# Editing a minibinder against a putative pterin-4-alpha-carbinolamine dehydratase

The target, a putative pterin-4-alpha-carbinolamine dehydratase from Burkholderiales: MITTAELLTKKCHHQQAALSDAQVQEYLAAVPAWQIQDGRVTRRFDFKNYYETLAFVNAIAYMIHAEDHHPVLNITYNHCTVKYHTHSVNAGQGGLSENDFICAAKVDAIYAGSYSESKS

The starting design, a minibinder of 66 residues: DNFYRNLLKAIEALSPDDNGEINIWFDDDGRAVAEYRNSRTGDVRHLRSAEGMSMRDFFFQLLAMQ

Here is the predicted structure of the unmutated complex.
Amino acid sequence: MITTAELLTKKCHHQQAALSDAQVQEYLAAVPAWQIQDGRVTRRFDFKNYYETLAFVNAIAYMIHAEDHHPVLNITYNHCTVKYHTHSVNAGQGGLSENDFICAAKVDAIYAGSYSESKS
Amino acid sequence: DNFYRNLLKAIEALSPDDNGEINIWFDDDGRAVAEYRNSRTGDVRHLRSAEGMSMRDFFFQLLAMQ
């Protein structure tokens, strides 16, 4: 059973074979805030304003570059939706790979570390 | 006039009263592409990063212009 902690220790690698539907469900359990939308592993992150939204985008951009696995980002003044998909699998027709879930977990870790609640 | 200034202005124009959104992805050549779209005004703008520019470098330059 793959866990969030295990995903965070991994690095993205070139993938040729897509995950099966059963494997996708197992990986989704490790990133429970994410869902499949239009064939992509997707999560919406909400913020108070565009400064917070832009700060989040900048924070994940370093990880995206380091992993060399790129999402589609949809940005408004107060939210960012991150959508992961792997083009190279299924002979270039696209699908989901472990890379999509590795990166989803790493985005979550960045968000949690930067946007934890504070009452003081 | 320049790409970073225009993108920053578009992001700052994303207020509760606007229907603006920005989509960012990497195209097949590895360049960051940004699309601004405002559904209220019909305004659409496309920005494409220089060849070889990472998404990190793109946003780092944007933030450094502040």

The site on the target combines a helical surface with the edge of a beta strand running from Val72 to Thr76. The binder lays its first strand along that edge, with its Ile22 and Ile24 making backbone hydrogen bonds to target Ile75 and Leu73. Its first helix meets target Tyr50, Thr76 and Tyr77, and its second reaches target Val57 and His65.

All the structures and binding effects described here are computed by a prediction model, with none measured in a laboratory. Each variant is compared with its parent, the best design so far, and edits always refer to binder residues.

## Ile24Asn/Arg56Ala

Besides pairing with the target strand, binder Ile24 rests its side chain on target Ile75, while Arg56 in the second helix lies against target His65. This variant makes the first polar and trims the second to a methyl group.

Predicted binding is reduced, and the model finds no reliable placement for the binder. Burying an amide beside a hydrophobic strand may be costly, but the loss of the arginine could also contribute.

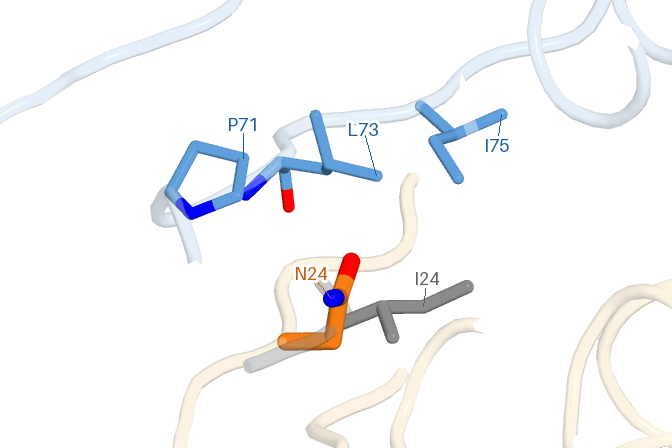
Ile24Asn beside target Pro71, Leu73 and Ile75, with the old side chain in gray, the new one in orange and target residues in blue. These views use one predicted model apiece and draw its polar contacts as dashes; the text counts only contacts that most of the models share.

## Arg56Trp

Here Arg56 alone is edited, putting a broad aromatic ring where the arginine meets target His65. Predicted binding is essentially unchanged. The tryptophan keeps that contact and also reaches target Ala61 and Tyr62, a reminder that touching more of the target does not necessarily make a better design.

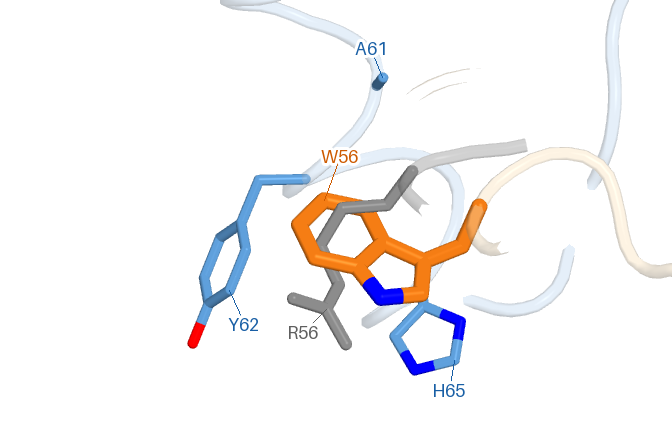
Arg56Trp with target Ala61, Tyr62 and His65.

## Glu12Arg

Glu12, in the binder's first helix, leans on target Tyr50. Reversing its charge with arginine leaves predicted binding about where it was. The new side chain has no stable partner on the target, which suggests that the glutamate's contact contributes little in this pose.

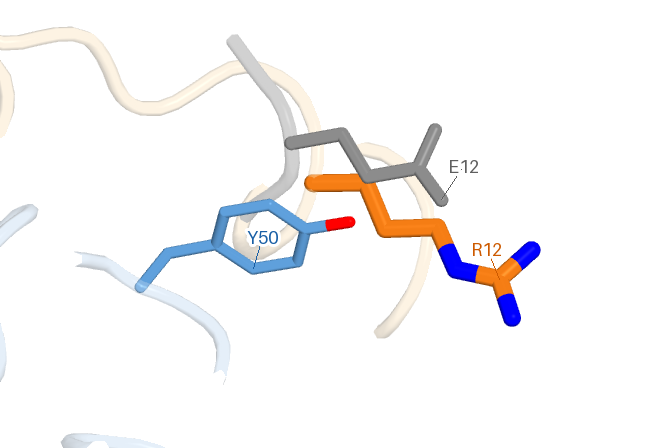
Glu12Arg with target Tyr50.

## Glu12Asp/Glu21Arg

Aspartate shortens the side chain that touches target Tyr50, and arginine replaces Glu21, a first-strand residue that only grazes target Asn74, Ile75 and Thr76.

The pair reduces predicted binding and leaves the binder's position uncertain. Aspartate suits helices less well than glutamate, and arginine reverses a charge next to the paired strands, so either might be responsible.

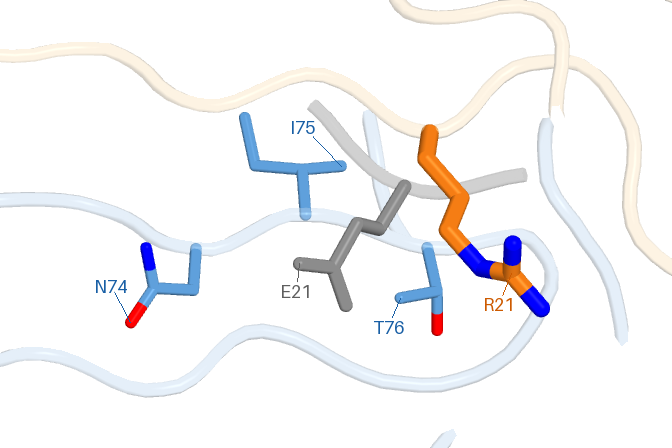
Glu21Arg with target Asn74, Ile75 and Thr76.

## Glu12Arg/Ile22Leu

Arginine again replaces the glutamate beside target Tyr50, now together with leucine at position 22, whose backbone bonds to target Ile75.

There is no appreciable change in predicted binding, and the starting design remains the parent. Arg12 again finds no lasting contact, while Leu22 preserves the hydrogen bond. Since that bond uses main-chain atoms, a similar hydrophobic side chain can plausibly serve just as well.

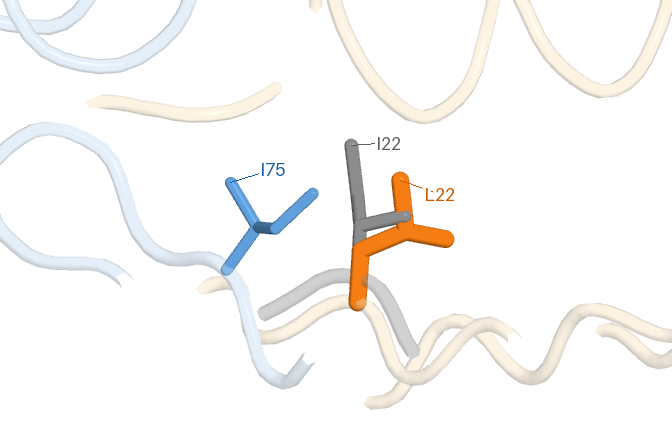
Ile22Leu with target Ile75.

## Ser15Leu

Ser15 sits at the end of the binder's first helix, just brushing target Tyr77. Leucine swaps its small polar side chain for a larger aliphatic one.

Predicted binding is greatly improved, and this variant becomes the parent. Leu15 settles against target Ile75 and Thr76, and the binder shifts. Its Leu14 leaves target Thr76 and Tyr77, and its Pro16 also leaves Tyr77. Near the helix's other end, binder Tyr4 now meets target Ala61 and Ile64 and hydrogen-bonds to His70. The gain probably reflects both the covering of a nonpolar patch and the reseating of the helix.

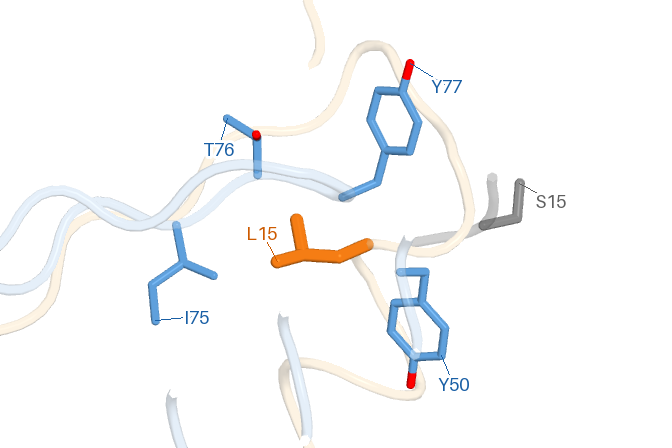
Ser15Leu with target Tyr50, Ile75, Thr76 and Tyr77, the old binder superimposed on the new pose.

## Leu15Phe

Phenylalanine keeps position 15 hydrophobic but puts a rigid ring where leucine fits against target Ile75 and Thr76.

The result is a large reduction in predicted binding. Phe15 contacts target Tyr50 and Tyr77 instead, with a backbone hydrogen bond to Tyr50, and the pose moves again. Binder Tyr4 trades target Ala61, Ile64 and His70 for Tyr51, and fresh contacts from binder Ile24 and Phe59 do not compensate. The ring seems too bulky for the leucine's seat.

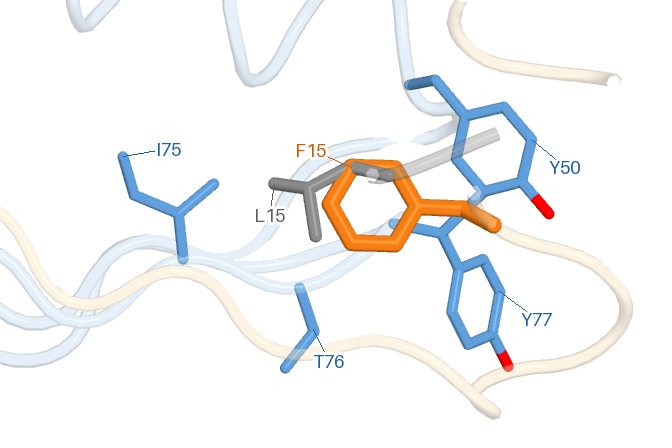
Leu15Phe with target Tyr50, Ile75, Thr76 and Tyr77.

## Ile22Leu/Ile24Ala

Both strand-pairing residues change here. In the parent, Ile22 bonds to the backbone of target Ile75, while Ile24 both bonds to and presses against target Leu73.

Predicted binding improves, so both edits are carried forward. The backbone bonds survive, although Ala24 gives up the side-chain contact. A smaller residue may let the reseated binder lie more comfortably. Ile22Leu appeared in a neutral variant earlier, but that was before the pose shifted, so the credit stays with the pair.

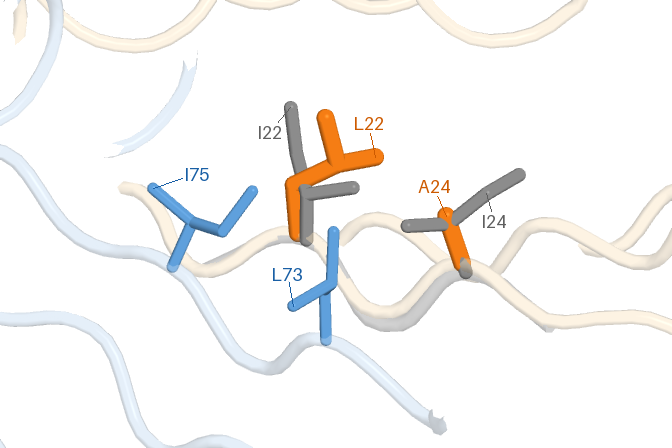
Ile24Ala and Ile22Leu with target Leu73 and Ile75.

## Leu15His/Phe26Tyr

In this parent, Leu15 touches target Tyr50, Ile75 and Thr76, and Phe26 in the first strand lies against target His70. The edits put a polar ring at the first position and add a hydroxyl at the second.

Together they reduce predicted binding. Tyr26 still meets target His70, but His15 holds no steady contact. Binder Ile11 moves from target Val57 to Tyr50, and binder Asn2 gains a hydrogen bond to target His65. Lost packing at position 15 is the likelier cause, though this variant does not isolate it.

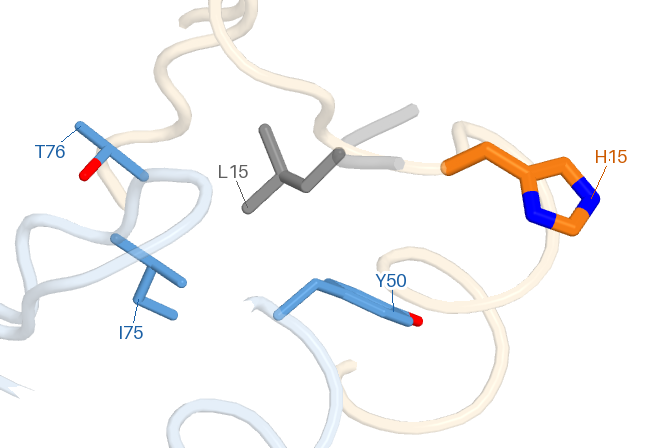
Leu15His with target Tyr50, Ile75 and Thr76.

## Leu8Met/Glu21Ile

Leu8, in the first helix, sits against target Val57 and Asn58. Binder Glu21 by now hydrogen-bonds to target Asn74 and also touches Thr76. They become methionine and isoleucine, respectively.

Predicted binding is sharply reduced, with no dependable pose to inspect. The more flexible methionine may fit the target helix less well, and isoleucine cannot make the side-chain hydrogen bond, but their effects cannot be separated.

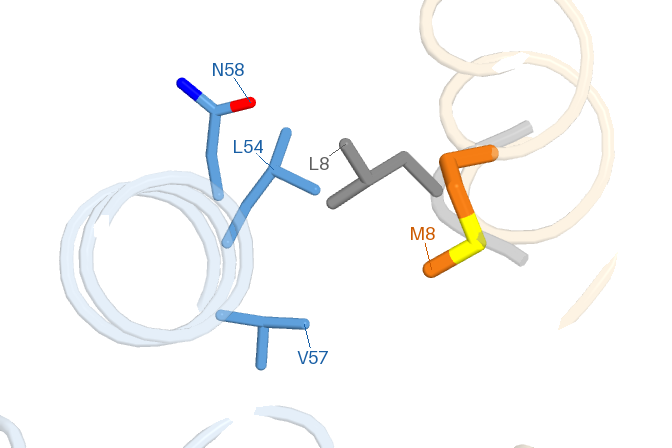
Leu8Met with target Leu54, Val57 and Asn58, the variant superimposed on the earlier design's pose.

## Gly20Leu/Leu22Ser

Binder Gly20 skims target Ile75, Thr76 and Tyr77, and Leu22 pairs with the backbone of Ile75. This variant adds bulk at the glycine and makes position 22 small and polar.

A steep reduction in predicted binding follows, and the model cannot place the binder with confidence. Leucine may crowd a spot that has room only for glycine, or serine may remove hydrophobic support for the strand.

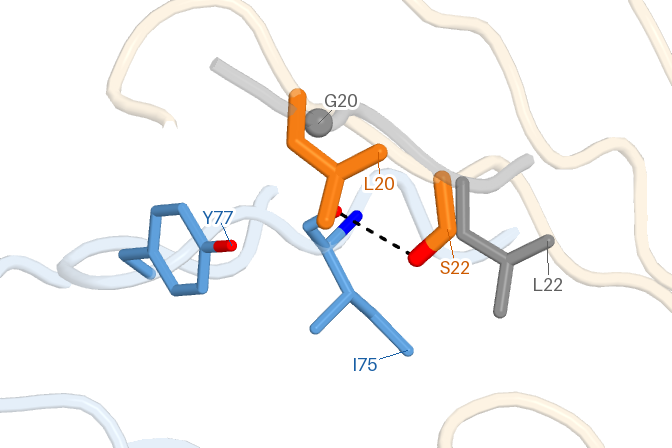
Leu22Ser and Gly20Leu with target Ile75 and Tyr77.

## Asp18Pro/Asn23Thr

Proline replaces Asp18, a loop residue resting on target Tyr77. Threonine replaces Asn23, a strand residue that touches and hydrogen-bonds to target Asn74.

Predicted binding is improved, making this the new parent. Both new residues keep their predecessors' interactions, so the contacts do not explain the gain. Proline restricts a loop's motion and threonine favors strands, and either could help hold the binder in its bound shape.

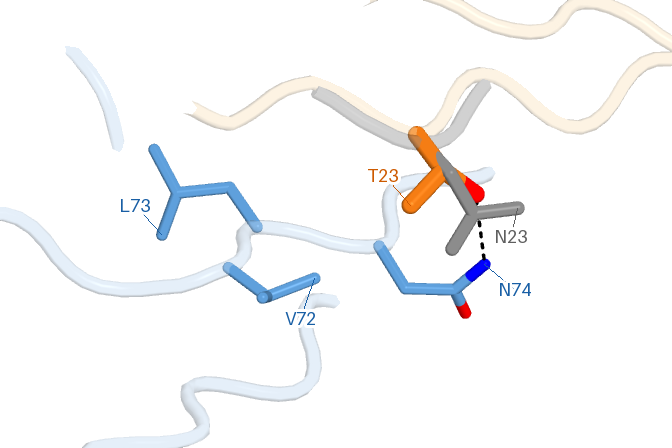
Asn23Thr with target Val72, Leu73 and Asn74.

## Leu15Arg

A long, charged side chain takes the place of the leucine covering target Ile75 and Thr76. This reduces predicted binding. Arg15 finds no stable partner and binder Ile11 loses target Val57, although new hydrogen bonds link binder Glu12 to target Tyr50 and binder Asp28 to target His87. With only one edit involved, this is good evidence that the patch prefers a nonpolar residue.

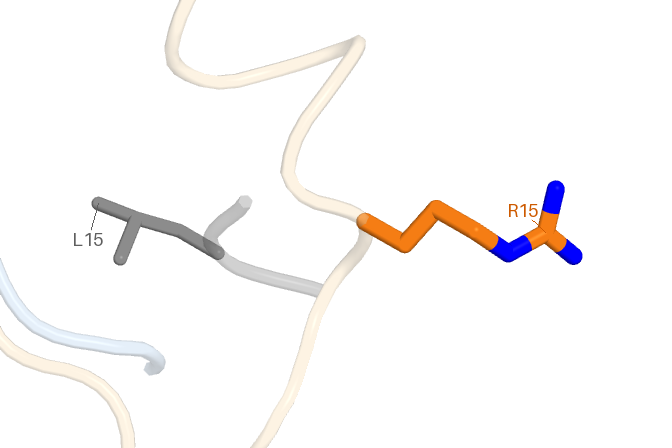
Leu15Arg, with the old binder superimposed on the new pose and no target residue near enough to draw.

## Glu12Asp/Asp17Pro

Binder Glu12 now lies against target Leu54, and Asp17 in the loop makes only glancing contact with target Tyr77. The variant shortens the first and turns the second into proline.

Compared with the parent, predicted binding is reduced. Asp12 hydrogen-bonds to target Tyr50 and binder Asp28 to target His87, but Pro17 has no steady contact and its neighbor Pro18 comes off target Tyr77. Three consecutive prolines may distort the loop. Glu12Asp is also suspect, since both variants containing it fare worse.

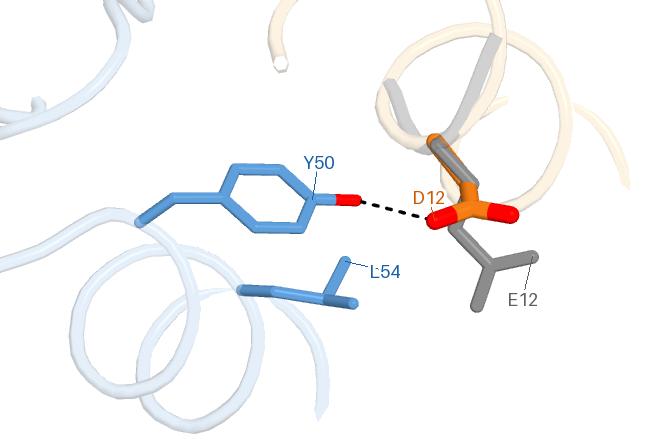
Glu12Asp with target Tyr50 and Leu54.

## Ile11Leu/Pro18Glu

Ile11, in the first helix, nestles among target Leu54, Val57 and Ile75, while binder Pro18 meets target Tyr77. They become leucine and glutamate.

Predicted binding holds about level, and the parent is kept. Leu11 retains target Leu54 and Ile75, and Glu18 still reaches Tyr77. Elsewhere, binder Leu15 gains target Tyr77 as binder Glu12 loses target Leu54. Position 11 appears to accept a similar aliphatic residue, and proline seems dispensable at 18.

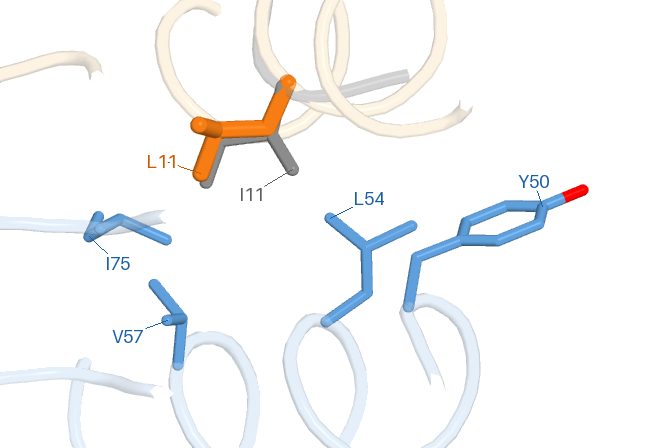
Ile11Leu with target Tyr50, Leu54, Val57 and Ile75.

## Leu15Val

Valine offers a shorter branched side chain where leucine contacts target Ile75 and Thr76. Predicted binding is effectively unchanged, so leucine stays. Val15 keeps both partners and also touches target Tyr50, suggesting that a compact aliphatic shape matters more here than exact length.

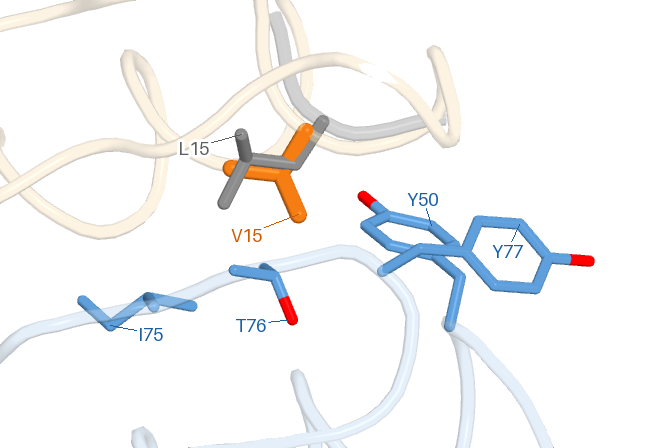
Leu15Val with target Tyr50, Ile75, Thr76 and Tyr77.

## Tyr4Gly/Leu15Phe

Binder Tyr4 lies among target Ala61, Ile64, His70 and Leu73 and hydrogen-bonds to His70. Glycine removes that side chain, while phenylalanine replaces the leucine on target Ile75 and Thr76.

Predicted binding is greatly reduced. Gly4 has no lasting contact, Phe15 touches only target Tyr50, and binder Pro16 loses its hold on that tyrosine. Both ends of the helix probably suffer, but Leu15Phe was very damaging alone, so the cost of losing Tyr4 is unknown.

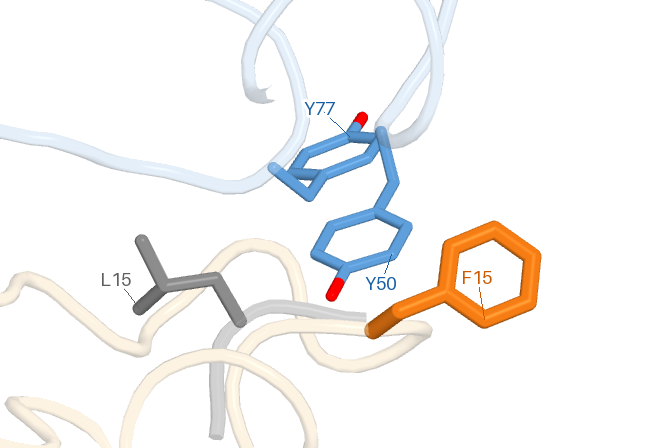
Leu15Phe with target Tyr50 and Tyr77, the old binder superimposed on the new pose.

## Glu12Gln/Glu21Val

These edits remove two negative charges from the binder: Glu12, beside target Leu54, and Glu21, which hydrogen-bonds to target Asn74 and touches Thr76.

Predicted binding scarcely moves, and neither edit is kept. Gln12 stays on target Leu54, and Val21 keeps Thr76 but loses Asn74, while binder Asp28 gains a hydrogen bond to target His87. The bond from position 21 thus looks optional, which casts some suspicion on methionine in Leu8Met/Glu21Ile.

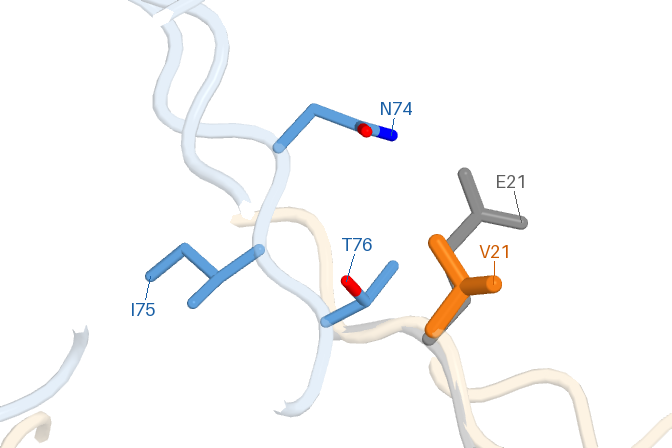
Glu21Val with target Asn74, Ile75 and Thr76.

## Ala24Thr

Binder Ala24 pairs with target Leu73 through its backbone, and threonine adds a branch and a hydroxyl. The edit leaves predicted binding much the same and is not adopted. The backbone bond persists, though binder Tyr4 loses its contact with target Leu73. There appears to be room for a modest, strand-friendly side chain here.

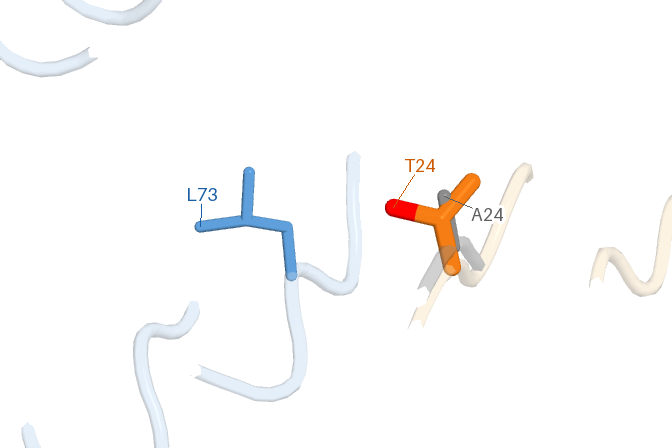
Ala24Thr with target Leu73.

## The best design: Ser15Leu/Asp18Pro/Ile22Leu/Asn23Thr/Ile24Ala

The top-ranked design of the series has this sequence: DNFYRNLLKAIEALLPDPNGELTAWFDDDGRAVAEYRNSRTGDVRHLRSAEGMSMRDFFFQLLAMQ

Its predicted binding is greatly improved over the starting design, and its interface is modelled with confidence.

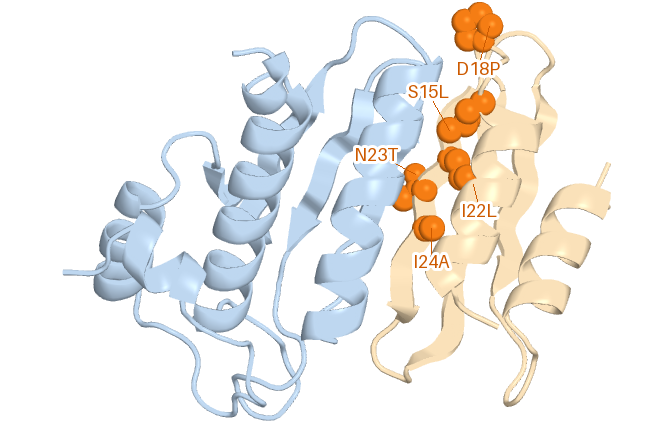
The whole final complex, with the target in pale blue, the binder in pale orange and side chains that differ from the start as orange spheres.

## What this target wants from a binder

The predictions favor a strand paired with the target's strand edge, alongside a helix that covers the neighboring nonpolar surface. The clearest preference is at binder position 15, where leucine or valine covers target Ile75 and Thr76. Serine, phenylalanine and arginine all do worse there, as does a variant containing histidine.

Along the same helix, the best model places an aliphatic residue at 11 against target Leu54, Val57 and Ile75, Leu8 against target Val57 and Asn58, and Tyr4 beside target Ile64 and His70. Leu8 and Tyr4 seem worth keeping, although neither is edited alone.

On the binder's strand, positions 22 and 24 supply the backbone bonds. The favored combination is a hydrophobic residue at 22, threonine at 23 to hydrogen-bond with target Asn74, and alanine or threonine at 24. Variants with Ser22 and Leu20, with Asn24 or with Arg21 lose a reliable pose, and those with Asp12 or Pro17 also rank lower, though all these warnings come from paired edits. Extra contacts from a large ring at position 56 bring no predicted benefit in the starting pose, so the fit of the first helix and first strand deserves attention first.